The target is a ferritin-like domain-containing protein from Pseudomonas.

Target sequence: MPSVMSGRATPSELTQAGLIGQSPEQLDLQIEDGWRSRGEQAFEAMVRSDSRLFIAKLEEAVLSESICVQLYDMLLERAMHHDGYRAELVATFRQIRDEELAHVWTLIEALERVGVRARTALAEHPRNWGIAAQRVAQVLAQPHNSMSQCLHAMLIYELGEQAAWETLVTLMAASGDDTWLRRFQAVLQDEQRHANTIKALLSRELPDEGVAPSAT

Starting minibinder: MRRRRATPEEREELKRRIRRLEAEIADINYQLKENTSSERTFELLAEAFEKYGDLMEAQRELRRG

The predicted pose of the binder on its target:
Amino acid sequence: MPSVMSGRATPSELTQAGLIGQSPEQLDLQIEDGWRSRGEQAFEAMVRSDSRLFIAKLEEAVLSESICVQLYDMLLERAMHHDGYRAELVATFRQIRDEELAHVWTLIEALERVGVRARTALAEHPRNWGIAAQRVAQVLAQPHNSMSQCLHAMLIYELGEQAAWETLVTLMAASGDDTWLRRFQAVLQDEQRHANTIKALLSRELPDEGVAPSAT
Amino acid sequence: MRRRRATPEEREELKRRIRRLEAEIADINYQLKENTSSERTFELLAEAFEKYGDLMEAQRELRRG
């Protein structure tokens, strides 16, 4: 559940300089307006350039994390139905999916705090996932593909998510908001664990793909 | 732009709206957790994005009083 009432966040006007809203209260929208009125023109140009990049990365991330939840829906269908019920895979994919969904909520909150309606970021998304996500979805949708092929495609997607979150953490660290930095760092830790988890599952599946495991 | 402060009754209505939006978002999140249809997931996320934006606006309005 998103918590907009975690009112312990302390405003940091110049350090956060429009990149991240100070508190969850009303100031996020006013920072864009108030920022221009106060004579910090050189710093304003630098901070607004950073804000635009940060906002663009948030918009990319909310889209990619939303797609990630949907890709795990497809993995779950395979684990539940394709070669019988694969209980360990189902449990693992549900856990990761729940965490990816929590990341979406975090990104929605971040976007709204910087004055961007998160729904607008989805306006370009509905059925146009981009090439990388479409390739993963195509692999997951093909009945003849093995689980190891699906896991490999998903691992590549997770590594992309990890890279995106490394960038977001770097940008958030520059803002000086320690509370939000810790939130983003926690997401990055989740993404690192997701990639490692998928990699471990893939390793257990590889011998089934025509690499004859030698038990001797 | 707001021209005047909300009355006590208007503030109470806003608090009720906030609680309703929080309940709707919680229900959407529950449906998202129970769902495994990729297409339904997208529909629920679009609703979530809209409702969360409405919640943030209502909270900003309440704080302006």
């Amino acid at each position: 559940m998103p918590s907009v009432m975690s009112g312990r966040a302390t405003p940091s006007e110049l350090t956060q300089a429009g990149l991240i809203g100070q508190s969850p209260e009303q100031l996020d929208l006013q920072i864009e307006d108030g920022w221009r009125s106060r004579g910090e023109q050189a710093f304003e140009a630098m901070v607004r350039s950073d804000s635009r990049l940060f906002i663009a990365k948030l918009e990319e991330a909310v889209l990619s994390e939303s797609i990630c939840v949907q890709l795990y829906d497809m993995l779950l269908e395979r684990a539940m139905h394709h070669d019988g019920y694969r209980a360990e895979l189902v449990a693992t994919f549900r856990q990761i999916r729940d965490e990816e969904l929590a990341h979406v909520w975090t990104l929605i909150e971040a976007l709204e705090r910087v004055g961007v309606r998160a729904r607008t970021a989805l306006a370009e998304h509905p059925r146009n996932w981009g090439i990388a996500a479409q390739r993963v979805a195509q692999v997951l949708a093909q009945p003849h593909n093995s689980m190891s092929q699906c896991l490999h495609a998903m691992l590549i997607y997770e590594l992309g998510e990890q890279a995106a979150w490394e960038t977001l953490v770097t940008l958030m660290a520059a803002s000086g908001d320690d509370t939000w930095l810790r939130r983003f760092q926690a997401v990055l830790q989740d993404e690192q664990r997701h990639a490692n988890t998928i990699k471990a599952l893939l390793s257990r599946e590889l011998p089934d793909e025509g690499v004859a495991p030698s038990a001797t | 732009m707001r021209r005047r402060r909300a009355t006590p009754e208007e503030r109470e209505e806003l608090k009720r709206r906030i609680r309703r939006l929080e309940a709707e978002i919680a229900d959407i999140n529950y449906q998202l957790k129970e769902n495994t249809s990729s297409e339904r997931t997208f529909e629920l996320l679009a609703e979530a994005f809209e409702k969360y934006g409405d919640l943030m606006e209502a909270q900003r309005e309440l704080r302006r009083g």

Every structure and binding outcome here comes from prediction, and none has been measured.

We begin with Ala26→Arg + Ser38→Asn in the binder. Ala26, on the first helix, has no steady contact, while Ser38, on the second, grazes the target's Gln70, Asp73, Met74 and Trp129. This sequence is predicted to bind more loosely. Arg26 reaches the target's Leu14 and Asn38 settles against its Gln70, but the binder shifts and its Thr41 leaves the target's Val69, which may outweigh the gains.

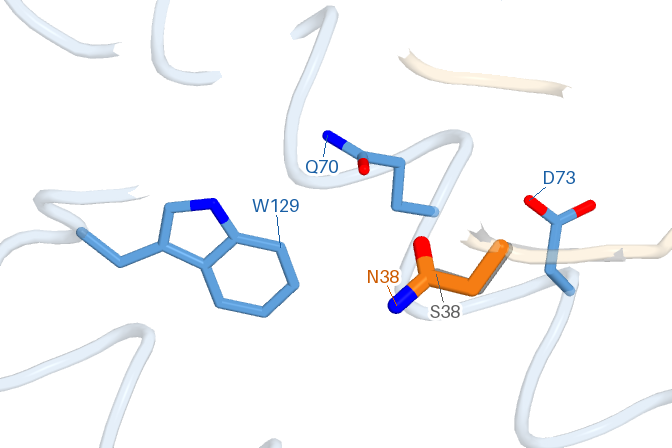
Ser38→Asn near the target's Gln70, Asp73 and Trp129, with the old side chain gray, the new one orange and target residues blue. Each close-up shows one of several predicted models, with close polar atoms joined by dashes; the text counts only contacts that most of the models share.

Thr41→Ile changes a second-helix residue that lies against the target's Val69 and Gln70 and hydrogen-bonds to its Asp73 and Arg97. The predicted call is much worse, with no reliable placement of the binder. Isoleucine keeps threonine's branched shape but lacks the hydroxyl, so it probably crowds two charged groups while offering them no partner.

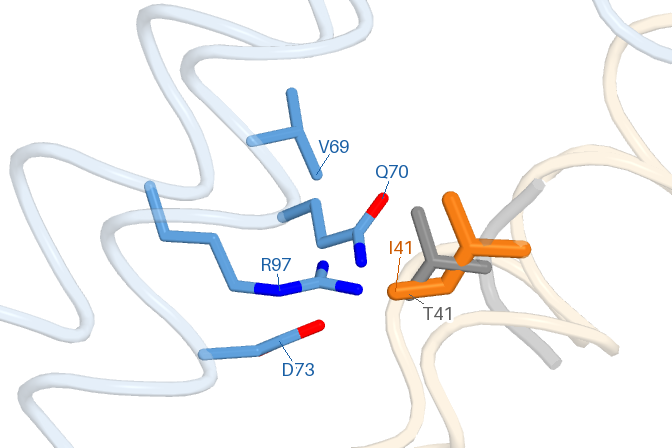
Thr41→Ile beside the target's Val69, Gln70, Asp73 and Arg97.

In Ser37→Glu + Ala46→Glu, the loop serine only brushes the target's Asp73, and the second-helix alanine its Arg119 and Leu122. Predicted binding falls sharply. Glu37 finds no lasting partner, while Glu46 meets the target's Pro126 and forms a salt bridge with its Arg127. The pose moves, costing the binder's Glu50 a backbone hydrogen bond to the target's Arg117. Either new acid could be responsible.

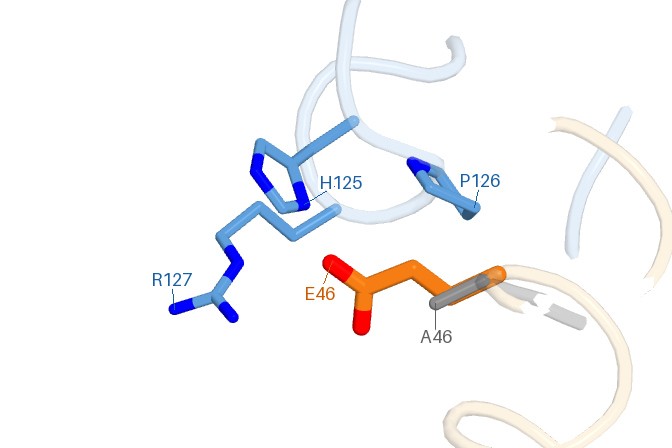
Ala46→Glu near the target's His125, Pro126 and Arg127.

Phe42→Leu replaces a second-helix ring that rests on the target's Leu122 and Pro126. This variant is modelled to bind far more loosely. The binder shifts, and leucine merely skims the target's Gln70. Hydrophobicity alone seems insufficient here, perhaps because it takes a broad, flat ring to span the patch.

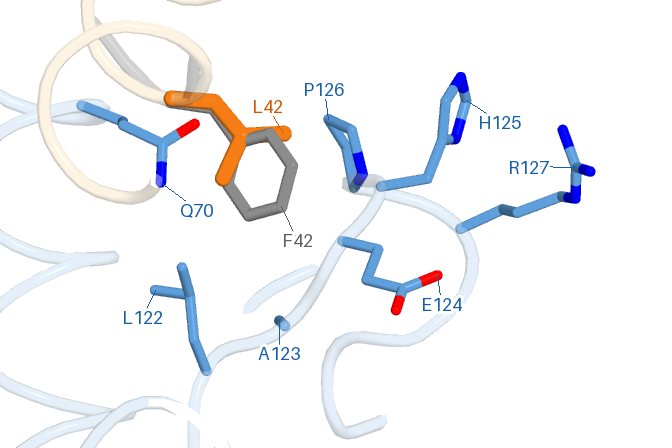
Phe42→Leu with the target's Gln70 and its stretch from Leu122 to Arg127.

Phe49→Val alters a second-helix residue nestled among the target's Val62, Val104, Ile108, Ala118, Arg119 and Leu122. The computed verdict is much worse. Valine keeps the last four contacts but loses Val62 and Val104. The binder moves, picking up the target's Pro24 and Asp28 while giving up bonds to its Arg117. That rearrangement may matter more than the lost bulk itself.

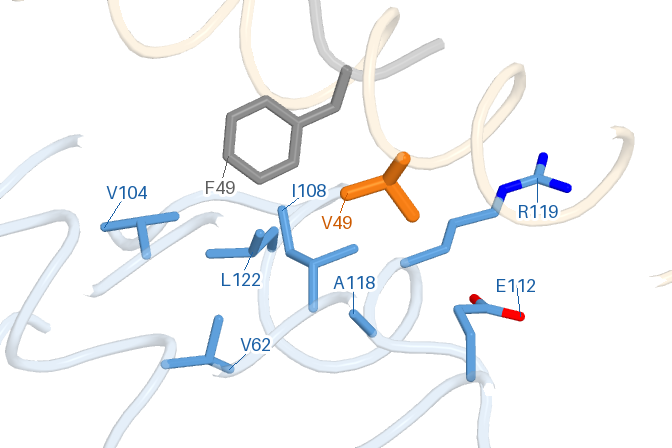
Phe49→Val among the target's Val62, Val104, Ile108 and Leu122.

A turn further along, Tyr52→Leu replaces a ring lying across the target's Trp105, Ile108, Glu109 and Glu112. Expected binding drops steeply. Leucine holds the two hydrophobic partners but neither glutamate, and new salt bridges to the target's Asp28 in the shifted pose do not compensate. Tyrosine probably suits this boundary between greasy and charged surface because it has both a ring and a polar tip.

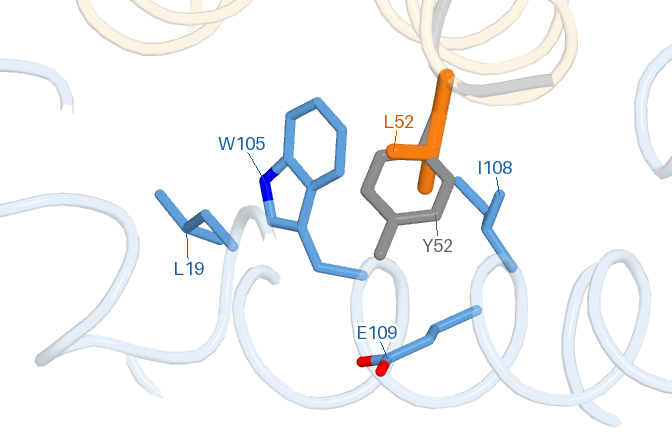
Tyr52→Leu beside the target's Trp105, Ile108 and Glu109.

Tyr52→Glu puts an acid at the same boundary. This sequence is also predicted to bind far more loosely. Again the pose moves and only the target's Trp105 and Ile108 stay in contact. Repulsion from the nearby glutamates may contribute, but the similar result with leucine points to the missing tyrosine as the common cause.

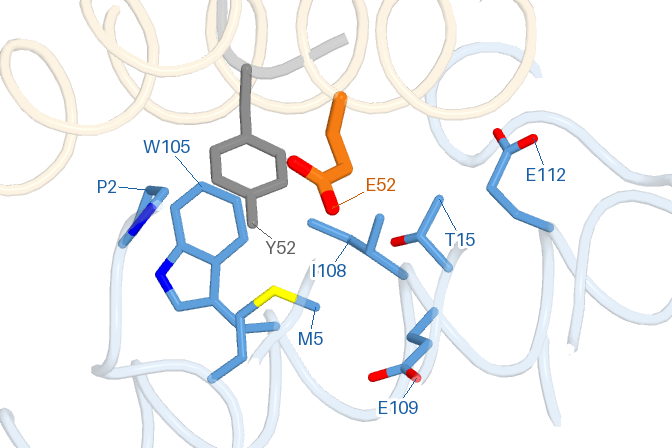
Tyr52→Glu with the target's Trp105, Ile108, Glu109 and Glu112.

Ala46→Ser + Ala48→Lys changes two small second-helix residues, the first barely reaching the target's Arg119 and Leu122, the second sitting against its Trp105. The prediction is much worse, and no dependable pose emerges. A long, charged lysine may not fit where a methyl group meets the tryptophan, though the serine's share cannot be separated out.

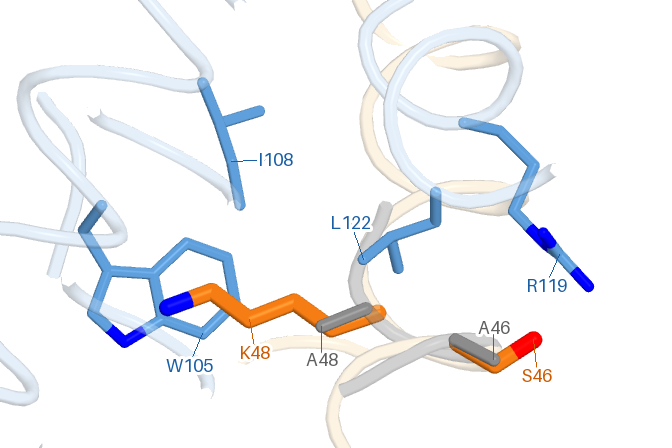
Ala46→Ser + Ala48→Lys, overlaid on the earlier pose, near the target's Trp105, Ile108, Arg119 and Leu122.

Phe42→Asn returns to the ring on the target's Leu122 and Pro126. Modelled binding is greatly reduced, and the binder has no well-defined position. A short, polar amide is presumably poor cover for these nonpolar side chains.

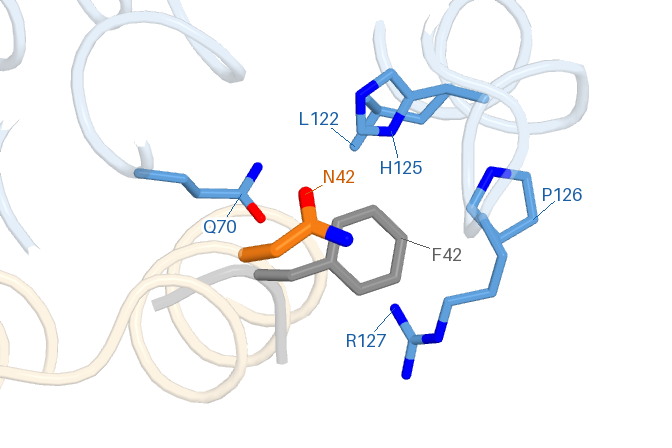
Phe42→Asn, overlaid on the earlier pose, near the target's Gln70, Leu122 and Pro126.

Phe42→Glu offers the same patch a longer, charged side chain. This variant is expected to bind far more loosely, again without a trustworthy pose. With leucine, asparagine and glutamate all faring badly, the simplest inference is that the site wants the aromatic ring.

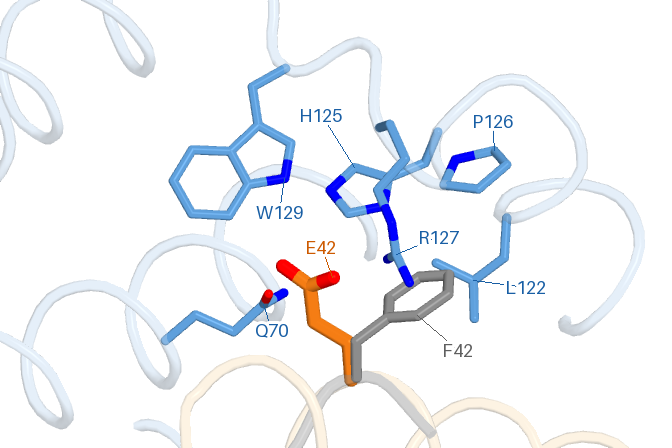
Phe42→Glu, overlaid on the earlier pose, near the target's Leu122, Pro126 and Arg127.

Asn35→Pro falls in the loop between the binder's helices, where asparagine makes a backbone hydrogen bond with the target's Arg97. The predicted call is better, and this replaces the starting sequence as the best design so far. Proline tucks against the target's Leu76, Arg94 and Arg97. As the pose adjusts, the binder's Glu34 forms a salt bridge with that Arg94, and its Ser38 meets the target's Gln70. Proline probably stiffens the loop while supplying a compact nonpolar surface.

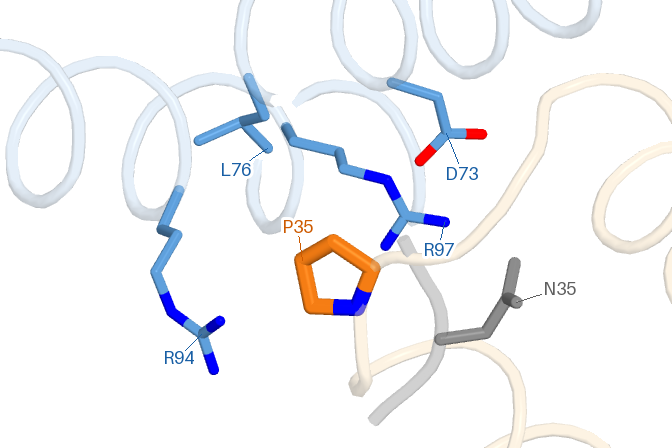
Asn35→Pro beside the target's Asp73, Leu76, Arg94 and Arg97.

With Pro35 carried forward, the next variant is Lys15→Asn + Arg60→His. Lys15, on the first helix, grazes the target's Asp28, and Arg60, late in the second, hydrogen-bonds to the backbone of its Glu112. Computed binding is greatly reduced. Neither replacement keeps a steady contact. Both are shorter and largely uncharged, so lost reach or lost positive charge could explain it.

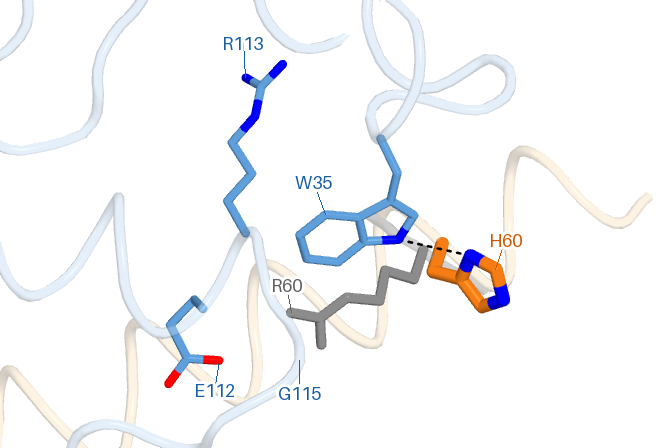
Arg60→His near the target's Trp35, Glu112, Arg113 and Gly115.

Glu22→Asp + Glu50→Ile changes an acid on each helix. Glu22 leans on the target's Pro11 and Ile20, while Glu50 holds its Arg117 through a salt bridge and a backbone hydrogen bond. This sequence is predicted to bind far more loosely than the best design so far. The shorter Asp22 falls out of contact, and Ile50 only rests against the target's Arg119. Removing an acid beside two arginines is a plausible cost, but neither change is tested alone.

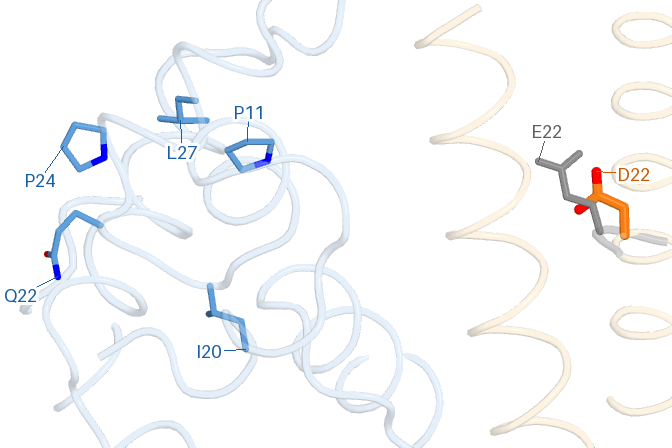
Glu22→Asp near the target's Pro11, Ile20 and Pro24.

Pro35→Ala + Leu45→Val trims the loop proline, which touches the target's Leu76, Arg94 and Arg97, and a second-helix leucine that touches its Ser66. The modelled verdict is much worse, with no convincing placement. Alanine would relax the loop, and valine is shorter and less comfortable in a helix than leucine, so both may contribute.

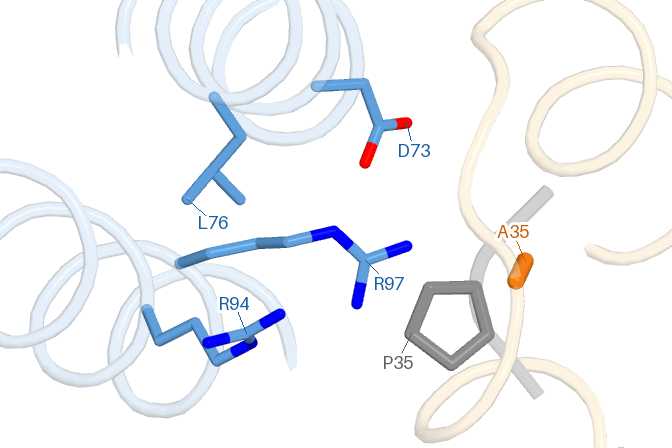
Pro35→Ala beside the target's Leu76, Arg94 and Arg97.

In Asp27→His + Leu62→Val, the first-helix aspartate forms a salt bridge with the target's Arg8, and the leucine near the binder's C-terminus brushes the target's Ile31. Predicted binding is about unchanged, and the variant is not kept. Neither new residue has a steady partner, and the binder's Arg60 loses its hydrogen bond to the target's Glu112. These contacts seem dispensable, which argues against that bond alone explaining the earlier loss with Lys15→Asn + Arg60→His.

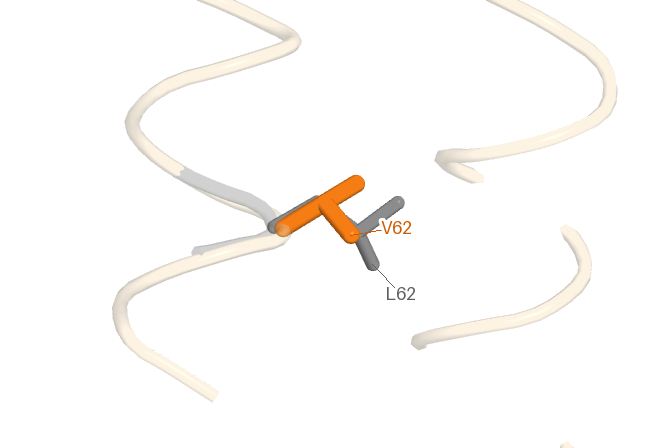
Leu62→Val, with no target residue close enough to be drawn.

Asn29→Arg + Glu57→Asp involves a first-helix asparagine that lies against and hydrogen-bonds to the target's Trp105, and a second-helix glutamate with no regular contact. This sequence is predicted to bind more tightly and becomes the best design so far. Arg29 stays on the tryptophan without the hydrogen bond, and in the shifted pose the binder's Leu32 joins it as Ile25 leaves. Asp57 takes over the salt bridge to the target's Arg117, while the binder's Glu50 switches to the target's Arg119. Giving each of these arginines its own acid may help, as may arginine's broad contact with an aromatic ring, but the credit cannot be divided.

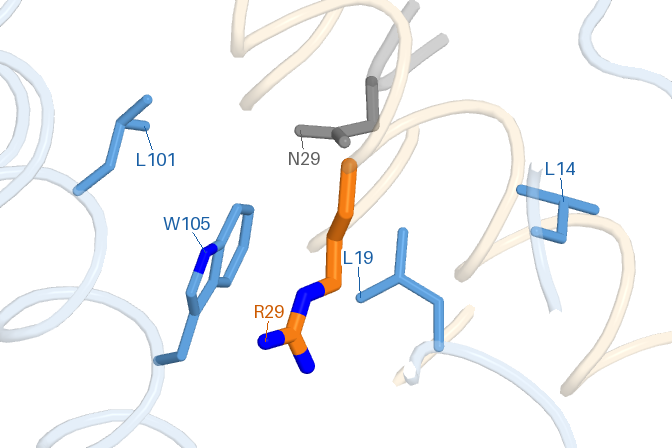
Asn29→Arg near the target's Leu14, Leu19, Leu101 and Trp105.

On that design, Phe49→Ala removes the ring from its pocket among the target's Val62, Val104, Ile108, Ala118, Arg119 and Leu122. The computed call is about the same, and the change is not adopted. Alanine touches only that Arg119, which loses its salt bridge to the binder's Glu50. The binder's Phe42 moves onto the target's Leu122 and Ala123, and its Ser38 hydrogen-bonds to the target's Gln70. These contacts do not readily explain why alanine is tolerated when valine was so costly, though the improved design may depend less on this pocket.

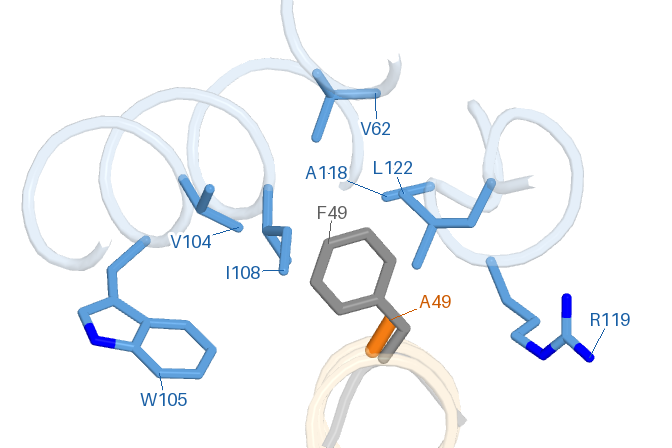
Phe49→Ala among the target's Val62, Val104, Ile108 and Leu122.

The overall best design carries Asn29→Arg + Asn35→Pro + Glu57→Asp. It is predicted to bind far better than the start, with a confidently modelled interface.

Final sequence: MRRRRATPEEREELKRRIRRLEAEIADIRYQLKEPTSSERTFELLAEAFEKYGDLMDAQRELRRG

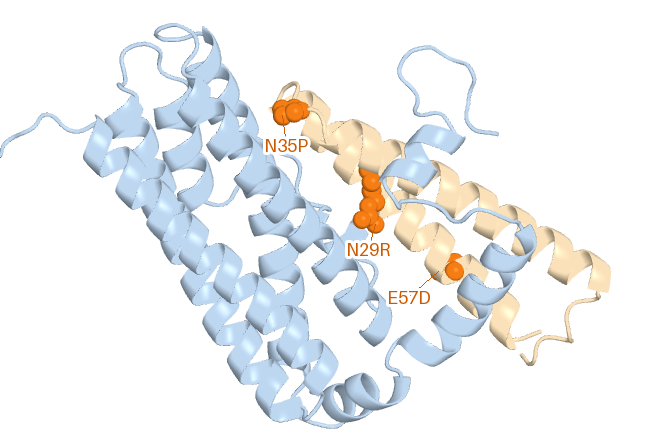
The final complex, with the target pale blue, the binder pale orange and the side chains that differ from the start as orange spheres.

For this target, the predictions favor a binder with a small hydroxyl side chain at 41 for the target's Asp73 and Arg97, phenylalanine at 42 for its Pro126, and tyrosine at 52 over its Trp105 and Ile108. They favor proline at binder position 35, against the target's Leu76, Arg94 and Arg97. More tentatively, since the evidence comes from paired changes, they favor the binder's Arg29 and a small residue at 48 beside the target's Trp105, and acids at 50 and 57 facing its Arg119 and Arg117. The binder's Phe49 fills a hydrophobic pocket, but its importance appears to depend on the rest of the design. The predictions argue against losing the hydroxyl at 41 or the rings at 42 and 52, and against assuming that an extra salt bridge will pay for a disturbed pose.